# Substitutions in a minibinder against a Bacillota XRE-family helix-turn-helix domain

Target, the XRE-family helix-turn-helix domain of a DNA-binding transcriptional regulator from Bacillota: MRDWLKEIRRQRGYTQEKVAELSNIQRAYYTMIESGNRNPSVSAAKAIGSALGFDWTIFFENKRNETKQNTTSAS

Starting design, a 90-residue minibinder: PELRILKLVKKLKKKKGKPKKMLIASKELVDYMAKNVKSSIVRNLKGRVDKIIRMVKKGDDEDDIEEKVKNVYDLLTDPEIMAKILAKLQ

In silico complex, binder last:
Amino acid sequence: MRDWLKEIRRQRGYTQEKVAELSNIQRAYYTMIESGNRNPSVSAAKAIGSALGFDWTIFFENKRNETKQNTTSAS
Amino acid sequence: PELRILKLVKKLKKKKGKPKKMLIASKELVDYMAKNVKSSIVRNLKGRVDKIIRMVKKGDDEDDIEEKVKNVYDLLTDPEIMAKILAKLQ
Repeated sequence: MRDWLKEIRRQRGYTQEKVAELSNIQRAYYTMIESGNRNPSVSAAKAIGSALGFDWTIFFENKRNETKQNTTSAS
Repeated sequence: PELRILKLVKKLKKKKGKPKKMLIASKELVDYMAKNVKSSIVRNLKGRVDKIIRMVKKGDDEDDIEEKVKNVYDLLTDPEIMAKILAKLQ
């Protein structure tokens, strides 16, 4: 589960469908990305990052359990 | 180490469209980067390449392997990814 991605989306007030539309990807694909069941392609990661206003390269850092950065609980 | 990393990226780019050669060049690049750069992105990329190599050895589906090789190629040749990696050399 990519909780950090869900939180960014919710802070922007977007549904999963809206983010998928803005990113020009299938809604089911976005849902799997947000749930952690699938990794995005480079193009999808860039589109999602652009749509939601974050650095897309975070998709390709360490495993999420050690970096819940979006809550700002650690630097 | 920066010049060597850039040479290895150039070598990888020359293998575009040749998945087996792309995988070999990707392995050379991530192994070199893992030795010279302390970066979460480098660790992620090395893990991805090593997994693909295990998939090849196990005889996994070729279409899945090629898709994963393409995704790793796109990351390793991306200028934003490379800029972040090179910034960690210092």

The site combines the target's nonpolar V42, W56 and F60 with its polar K46, D55, T57, E61 and N62. Binder helix 3 lies against target F60, E61 and N62, and helix 4 against V42 and F60. The following loop and helix 5 meet the target around W56.

All structures and outcomes here come from computation, and no affinity has been measured. Each step modifies the incumbent, the best design so far, and is judged against it. Substituted positions always belong to the binder.

## The rim around target K46, D55 and W56

Carrying D to L at position 78 and K to T at position 84, the binder in step 1 is probably much weaker than the starting design. Binder D78 forms a salt bridge with target K46, and binder K84 another with target D55. Neither replacement is charged, so lost ion pairing is a plausible cause, although the variant has no reliable pose in which to check this.

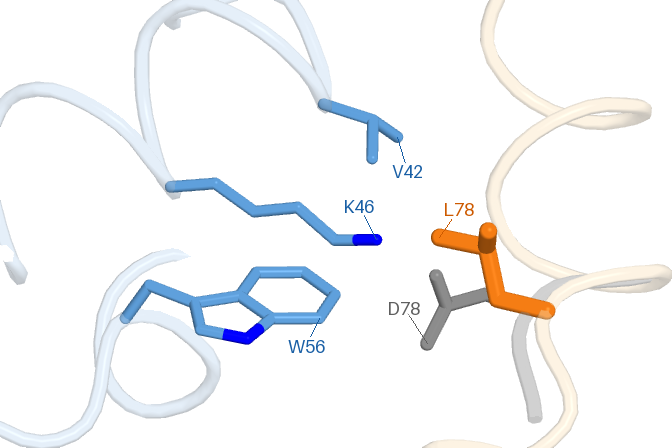
D to L at position 78, overlaid on the incumbent's pose near target V42, K46 and W56, with the old side chain gray, the new one orange and target residues blue. The close-ups each come from a single predicted structure, whose polar contacts are dashed; the discussion ignores those that don't recur across predictions.

In step 2, D to Y at position 78 with E to D at position 80 appears to compromise predicted binding severely. Both original residues pack on target W56, and binder E80 also hydrogen-bonds to it. The variant's placement is uncertain, but tyrosine cannot supply the charge facing target K46, and the shorter aspartate may not reach the indole.

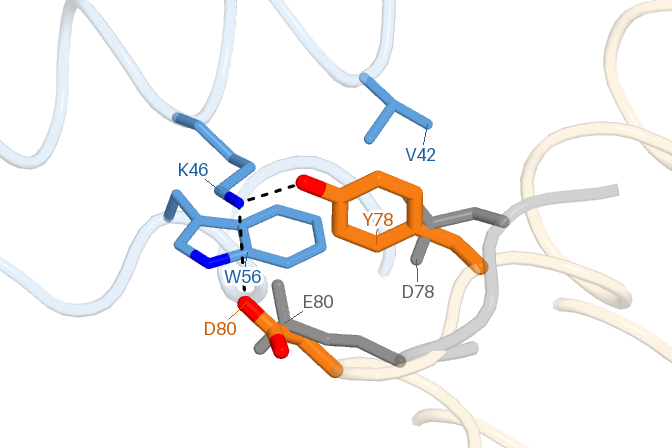
D to Y at position 78 and E to D at position 80, with target V42, K46 and W56.

## Helices 3 to 5, from target N62 to T57

Step 3 sets S to H at position 40, R to W at position 43, R to T at position 48 and E to F at position 80 against the incumbent: predicted to be far weaker. No dependable pose emerges. Large rings may crowd target E61 and N62, where binder S40 sits, and phenylalanine cannot reproduce the hydrogen bond to target W56.

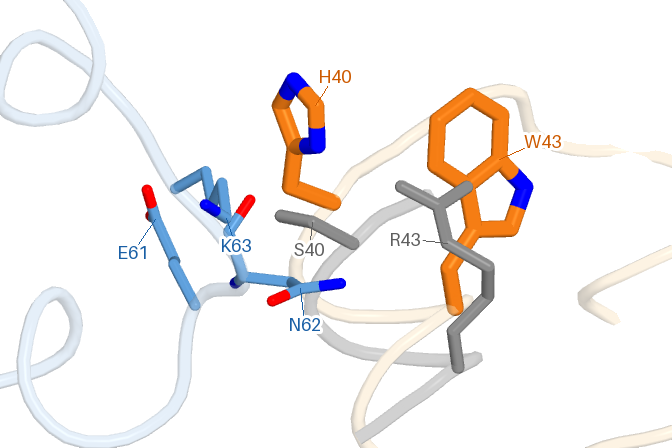
S to H at position 40 and R to W at position 43, with target E61, N62 and K63.

Step 4 changes N to Q at position 44, L to Y at position 75, E to A at position 80 and I to T at position 81. The modelled hold on the target is much looser, with no settled arrangement. Binder L75 normally packs on target V42 and F60, and binder I81 on target W56 and T57. Hydroxyl-bearing replacements may suit this nonpolar packing poorly.

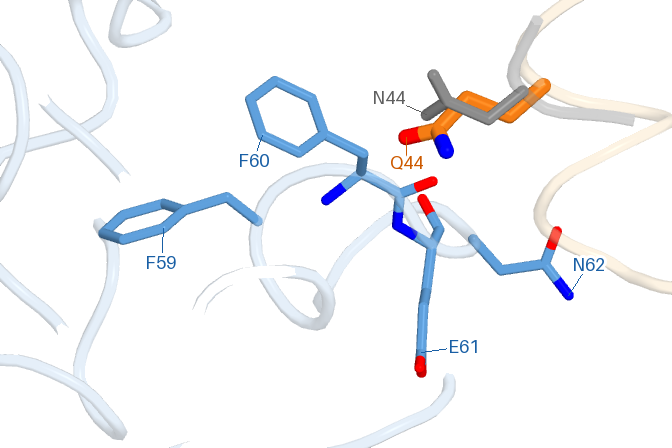
N to Q at position 44, overlaid on the incumbent's pose beside target F59, F60, E61 and N62.

In step 5, substituting S to A at position 40, R to K at position 43, N to R at position 71 and E to S at position 80 sharply reduces predicted affinity. The first two changes are mild, but arginine adds length and charge where binder N71 only grazes target S41 and V42. Without a trustworthy pose, its effect cannot be separated from the shortening at position 80.

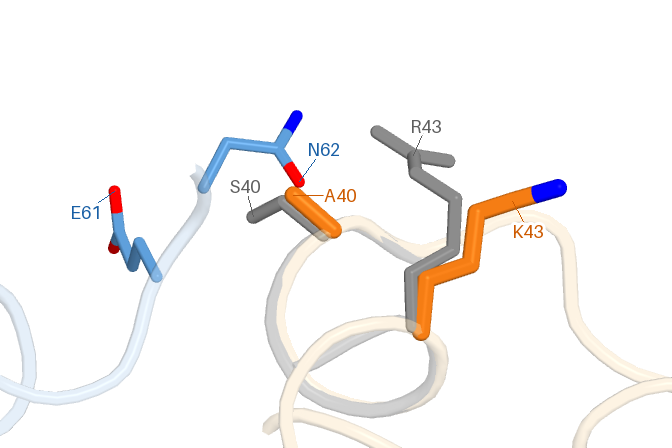
S to A at position 40 and R to K at position 43, overlaid on the incumbent's pose near target E61 and N62.

Step 6 combines E to M at position 67, N to Q at position 71, D to N at position 74 and K to R at position 84. Its computed binding is heavily impaired, and its pose is unresolved. Methionine removes an acid near target R38, but that contact is faint, and arginine keeps the charge facing target D55. The old contacts do not readily explain so large a loss.

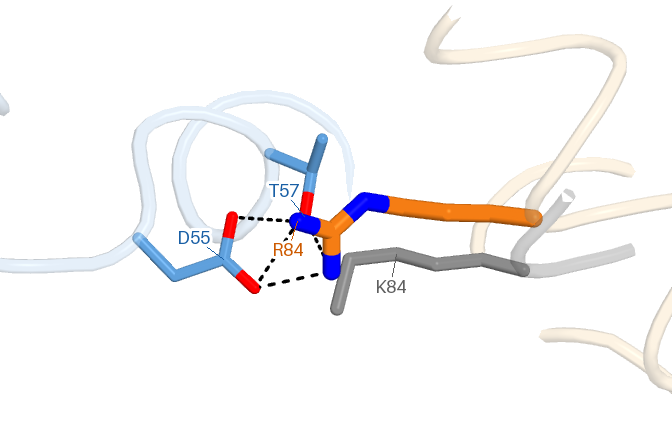
K to R at position 84, with target D55 and T57.

Carrying R to I at position 43, E to H at position 67, D to P at position 78 and E to P at position 80, the step 7 binder is probably far weaker. It finds no credible placement. The prolines remove the acids that engage target K46 and W56, and they may also distort the binder's entry into helix 5.

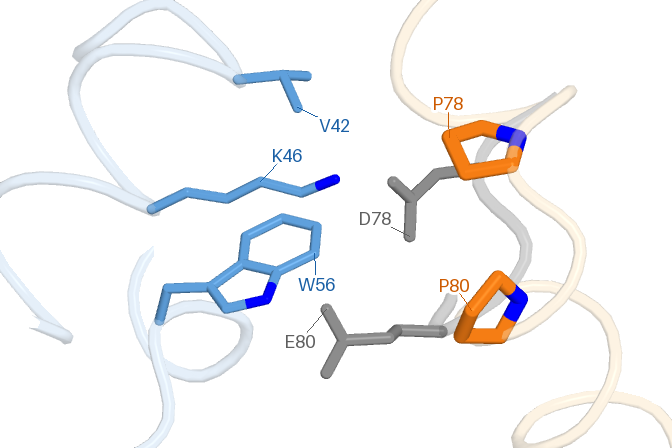
E to P at position 80 and D to P at position 78, overlaid on the incumbent's pose near target V42, K46 and W56.

## The patch around target V42, W56 and F60

In step 8, L to M at position 75 with K to Y at position 84 appears to compromise predicted binding greatly, leaving the pose in doubt. Methionine remains nonpolar but may fit target V42 and F60 less snugly than leucine. Tyrosine gives up the salt bridge to target D55. Either change could be responsible.

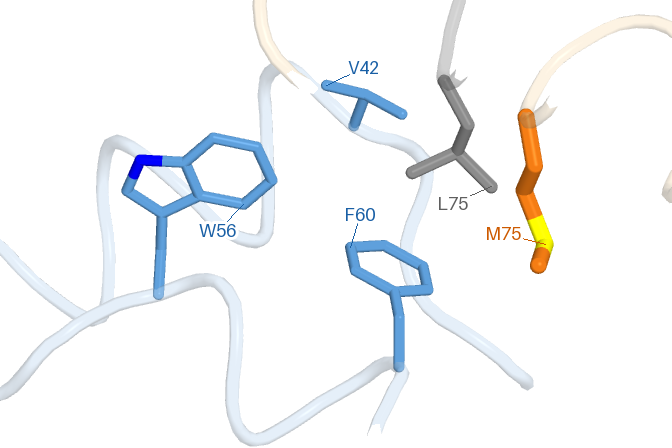
L to M at position 75, with target V42, W56 and F60.

Step 9 sets L to I at position 75 and E to M at position 80 against the incumbent: predicted to be weaker, though less drastically than the preceding variants. Its docking is also uncertain. Isoleucine branches nearer the backbone than leucine, which may alter packing on target V42 and F60, and methionine is a poor hydrogen-bond partner for target W56.

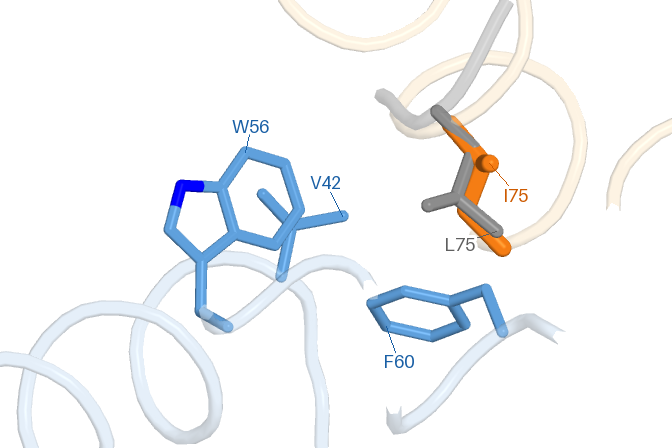
L to I at position 75, with target V42, W56 and F60.

Step 10 changes R to V at position 43, D to P at position 74, L to R at position 75 and E to V at position 80. The expected hold is far looser, and no reliable complex forms in the model. Proline probably disrupts binder helix 4 where it meets target V42, while arginine brings a charge to a nonpolar patch.

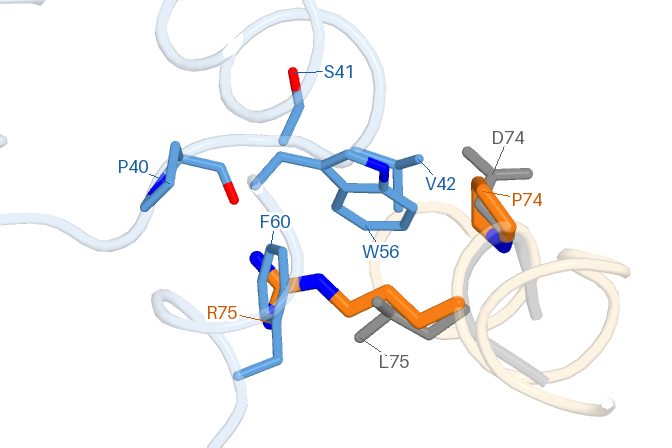
L to R at position 75 and D to P at position 74, overlaid on the incumbent's pose near target P40, S41, V42, W56 and F60.

## Helix 3 along target F60 and E61, with position 80

In step 11, substituting I to L at position 41, R to W at position 48, D to N at position 74 and E to A at position 80 is about neutral for predicted affinity. Binder L41 shifts from target E61 to F60, binder W48 still packs on that F60, and binder N74 stays on target V42. Alanine at position 80 loses the hydrogen bond to target W56 and only brushes it.

Elsewhere, binder S40 and N44 trade some packing for hydrogen bonds to the backbone of target N62 and F60, respectively, and binder K84 gains one to target T57. Gains may offset losses, so binder E80 is dispensable in at least this combination. The starting design remains the incumbent.

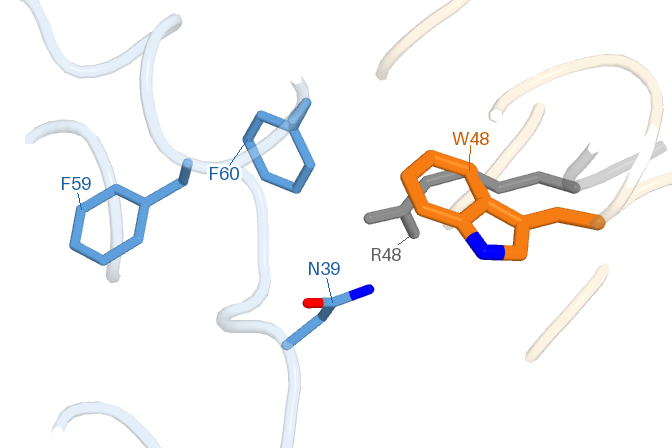
R to W at position 48, with target N39, F59 and F60.

Step 12 pairs I to L at position 41 with E to R at position 80. Computed binding is severely impaired, with no convincing pose. The same leucine is tolerated in step 11, which casts suspicion on the arginine without isolating it. It reverses the charge beside target W56 and may be repelled by target K46.

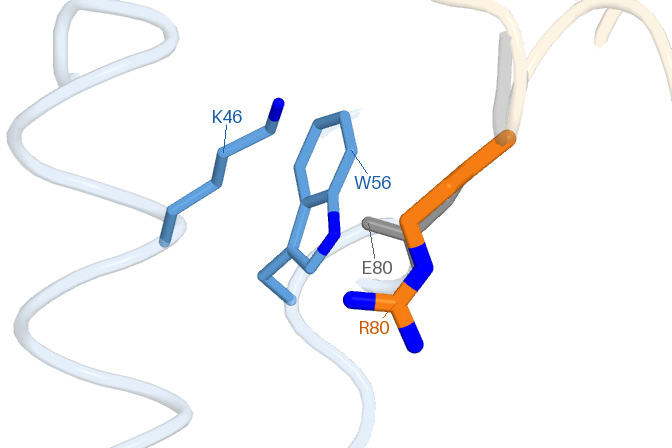
E to R at position 80, overlaid on the incumbent's pose near target K46 and W56.

Carrying N to L at position 44, E to D at position 67, N to R at position 71 and L to A at position 75, the step 13 binder is probably much weaker. Its position on the target is undetermined. Alanine is likely too small to cover target V42 and F60, and leucine removes a polar amide beside the latter.

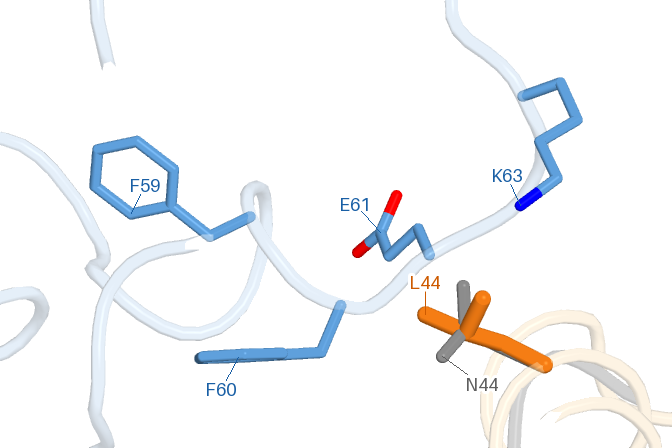
N to L at position 44, overlaid on the incumbent's pose near target F59, F60, E61 and K63.

In step 14, S to N at position 40, R to Q at position 48, E to P at position 80 and I to L at position 81 together appear to compromise predicted binding badly. No firm pose results. The substitutions disturb both ends of the interface, at target N62 and W56, and none can be singled out. The incumbent is still the starting design.

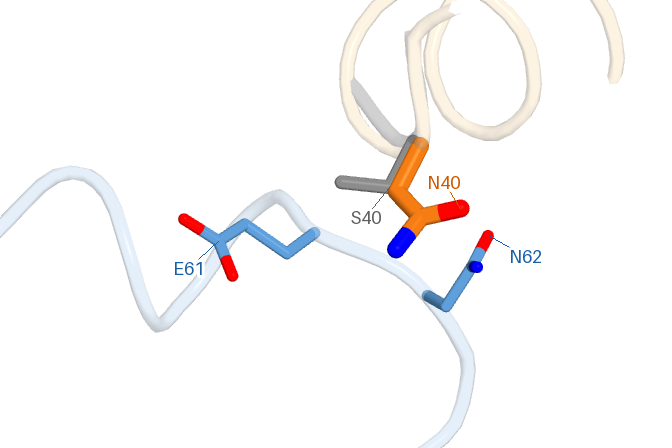
S to N at position 40, overlaid on the incumbent's pose near target E61 and N62.

## Helix 4 and positions outside the interface

Step 15 sets A to H at position 34, N to H at position 36, D to A at position 63 and N to L at position 71 against the incumbent: predicted to be far stronger. Where binder N71 only skims target S41 and V42, L71 packs on target N39, S41 and F60. Binder E67 also gains a salt bridge to target R38.

Leucine plausibly extends the nonpolar cover that binder L75, a helical turn away, gives target F60. The other substituted positions make no lasting target contact, but indirect contributions remain possible. This variant, with all four substitutions, becomes the incumbent.

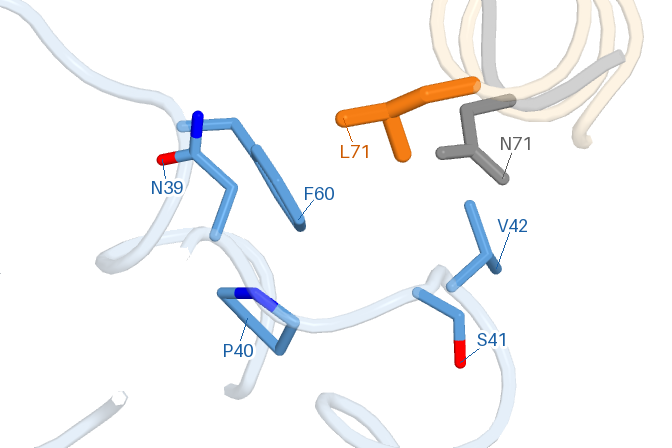
N to L at position 71, with target N39, P40, S41, V42 and F60.

Step 16 changes L to V at position 75 and E to L at position 80. The modelled hold is much looser, and the pose becomes unreliable. In the new incumbent, binder L75 spans target V42, W56 and F60, a reach that valine probably lacks. Leucine at position 80 also forfeits the hydrogen bond to target W56.

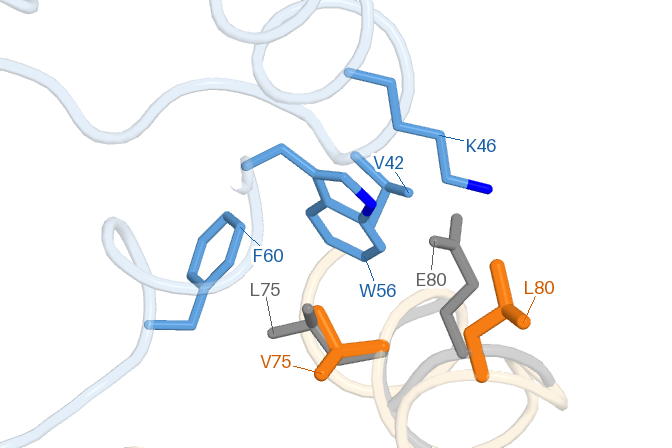
E to L at position 80 and L to V at position 75, overlaid on the incumbent's pose near target V42, K46, W56 and F60.

In step 17, substituting K to R at position 7, K to S at position 38, R to Q at position 48 and L to N at position 71 reduces predicted affinity. The restored asparagine makes only a glancing contact with target S41, binder Q48 is loose against target F60, and binder N44 stops packing on target E61. Positions 7 and 38 stay off the target. The result supports a role for binder L71 without isolating it, and the variant is dropped.

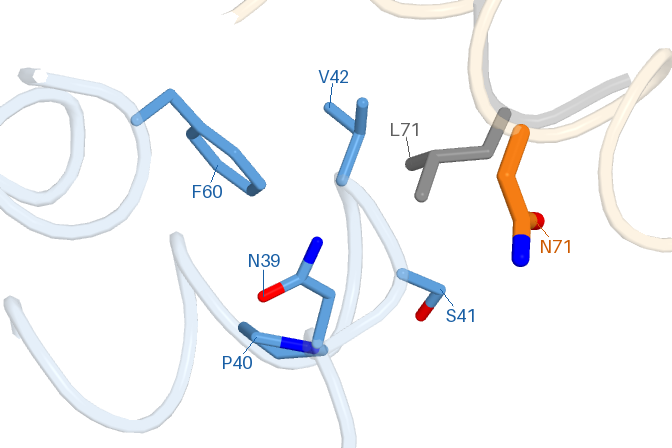
L to N at position 71, with target N39, P40, S41, V42 and F60.

Step 18 pairs K to A at position 35 with V to A at position 37. Its computed binding is improved. Neither position, in binder helix 2 or the following loop, touches the target steadily before or after, so contacts do not explain the gain. An effect on the binder's own fold is possible. Both alanines pass into the new incumbent.

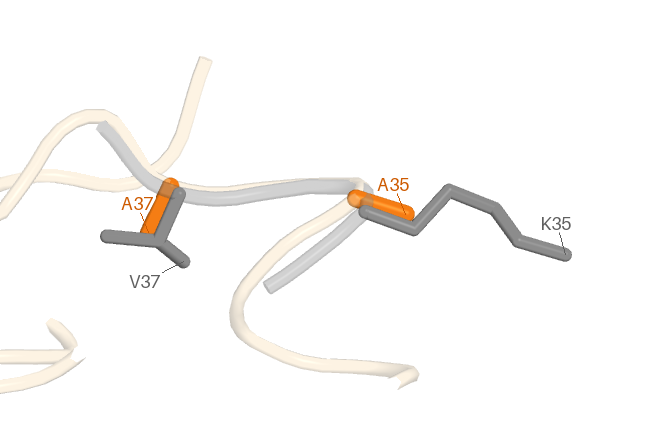
K to A at position 35 and V to A at position 37, with no target residue close enough to draw.

Carrying K to M at position 20 and R to M at position 48, the step 19 binder is probably no different in strength from the incumbent. Position 20 is off the interface. Binder R48 now touches target N39, F59 and F60 only lightly, so little seems lost when methionine merely grazes N39. Binder N44 exchanges a hydrogen bond to target N62 for one to the backbone of target F60. The incumbent stands.

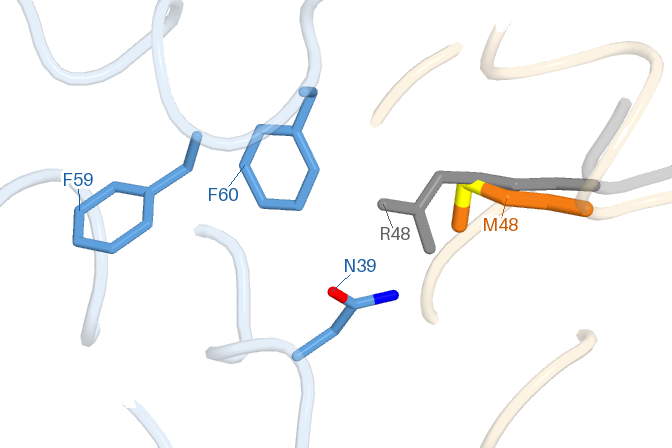
R to M at position 48, with target N39, F59 and F60.

## The resulting complex and the target's preferences

The best design is that of step 18, which adds its two alanines to the four substitutions of step 15. It is predicted to bind far more strongly than the starting design, with a confidently modelled interface.

Its sequence: PELRILKLVKKLKKKKGKPKKMLIASKELVDYMHAHAKSSIVRNLKGRVDKIIRMVKKGDDEADIEEKVKLVYDLLTDPEIMAKILAKLQ

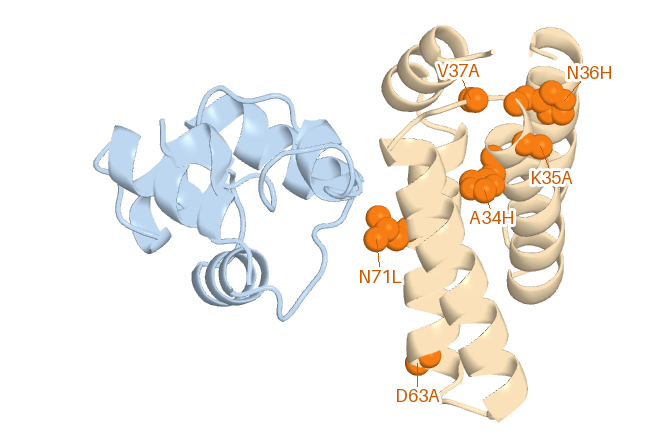
The whole final complex, with the target pale blue, the binder pale orange and side chains that differ from the start as orange spheres.

The predictions favor a nonpolar center: leucines at binder positions 71 and 75 against target F60, with L75 also covering target V42, and isoleucine at position 81 on target W56 and T57. Around it they favor complementary charges, with binder E67 facing target R38, binder D78 facing target K46 and binder K84 facing target D55. Binder E80 hydrogen-bonds to target W56, and binder S40 and N44 to target N62, with S40 doing so through its backbone. Position 48 appears more tolerant, accepting tryptophan or methionine in the combinations tried.

The predictions disfavor variants that remove the rim's salt bridges, replace binder L75, put arginine at position 71 or 80, or introduce proline between positions 74 and 80. Every step changes several residues, so these preferences are inferences from combinations.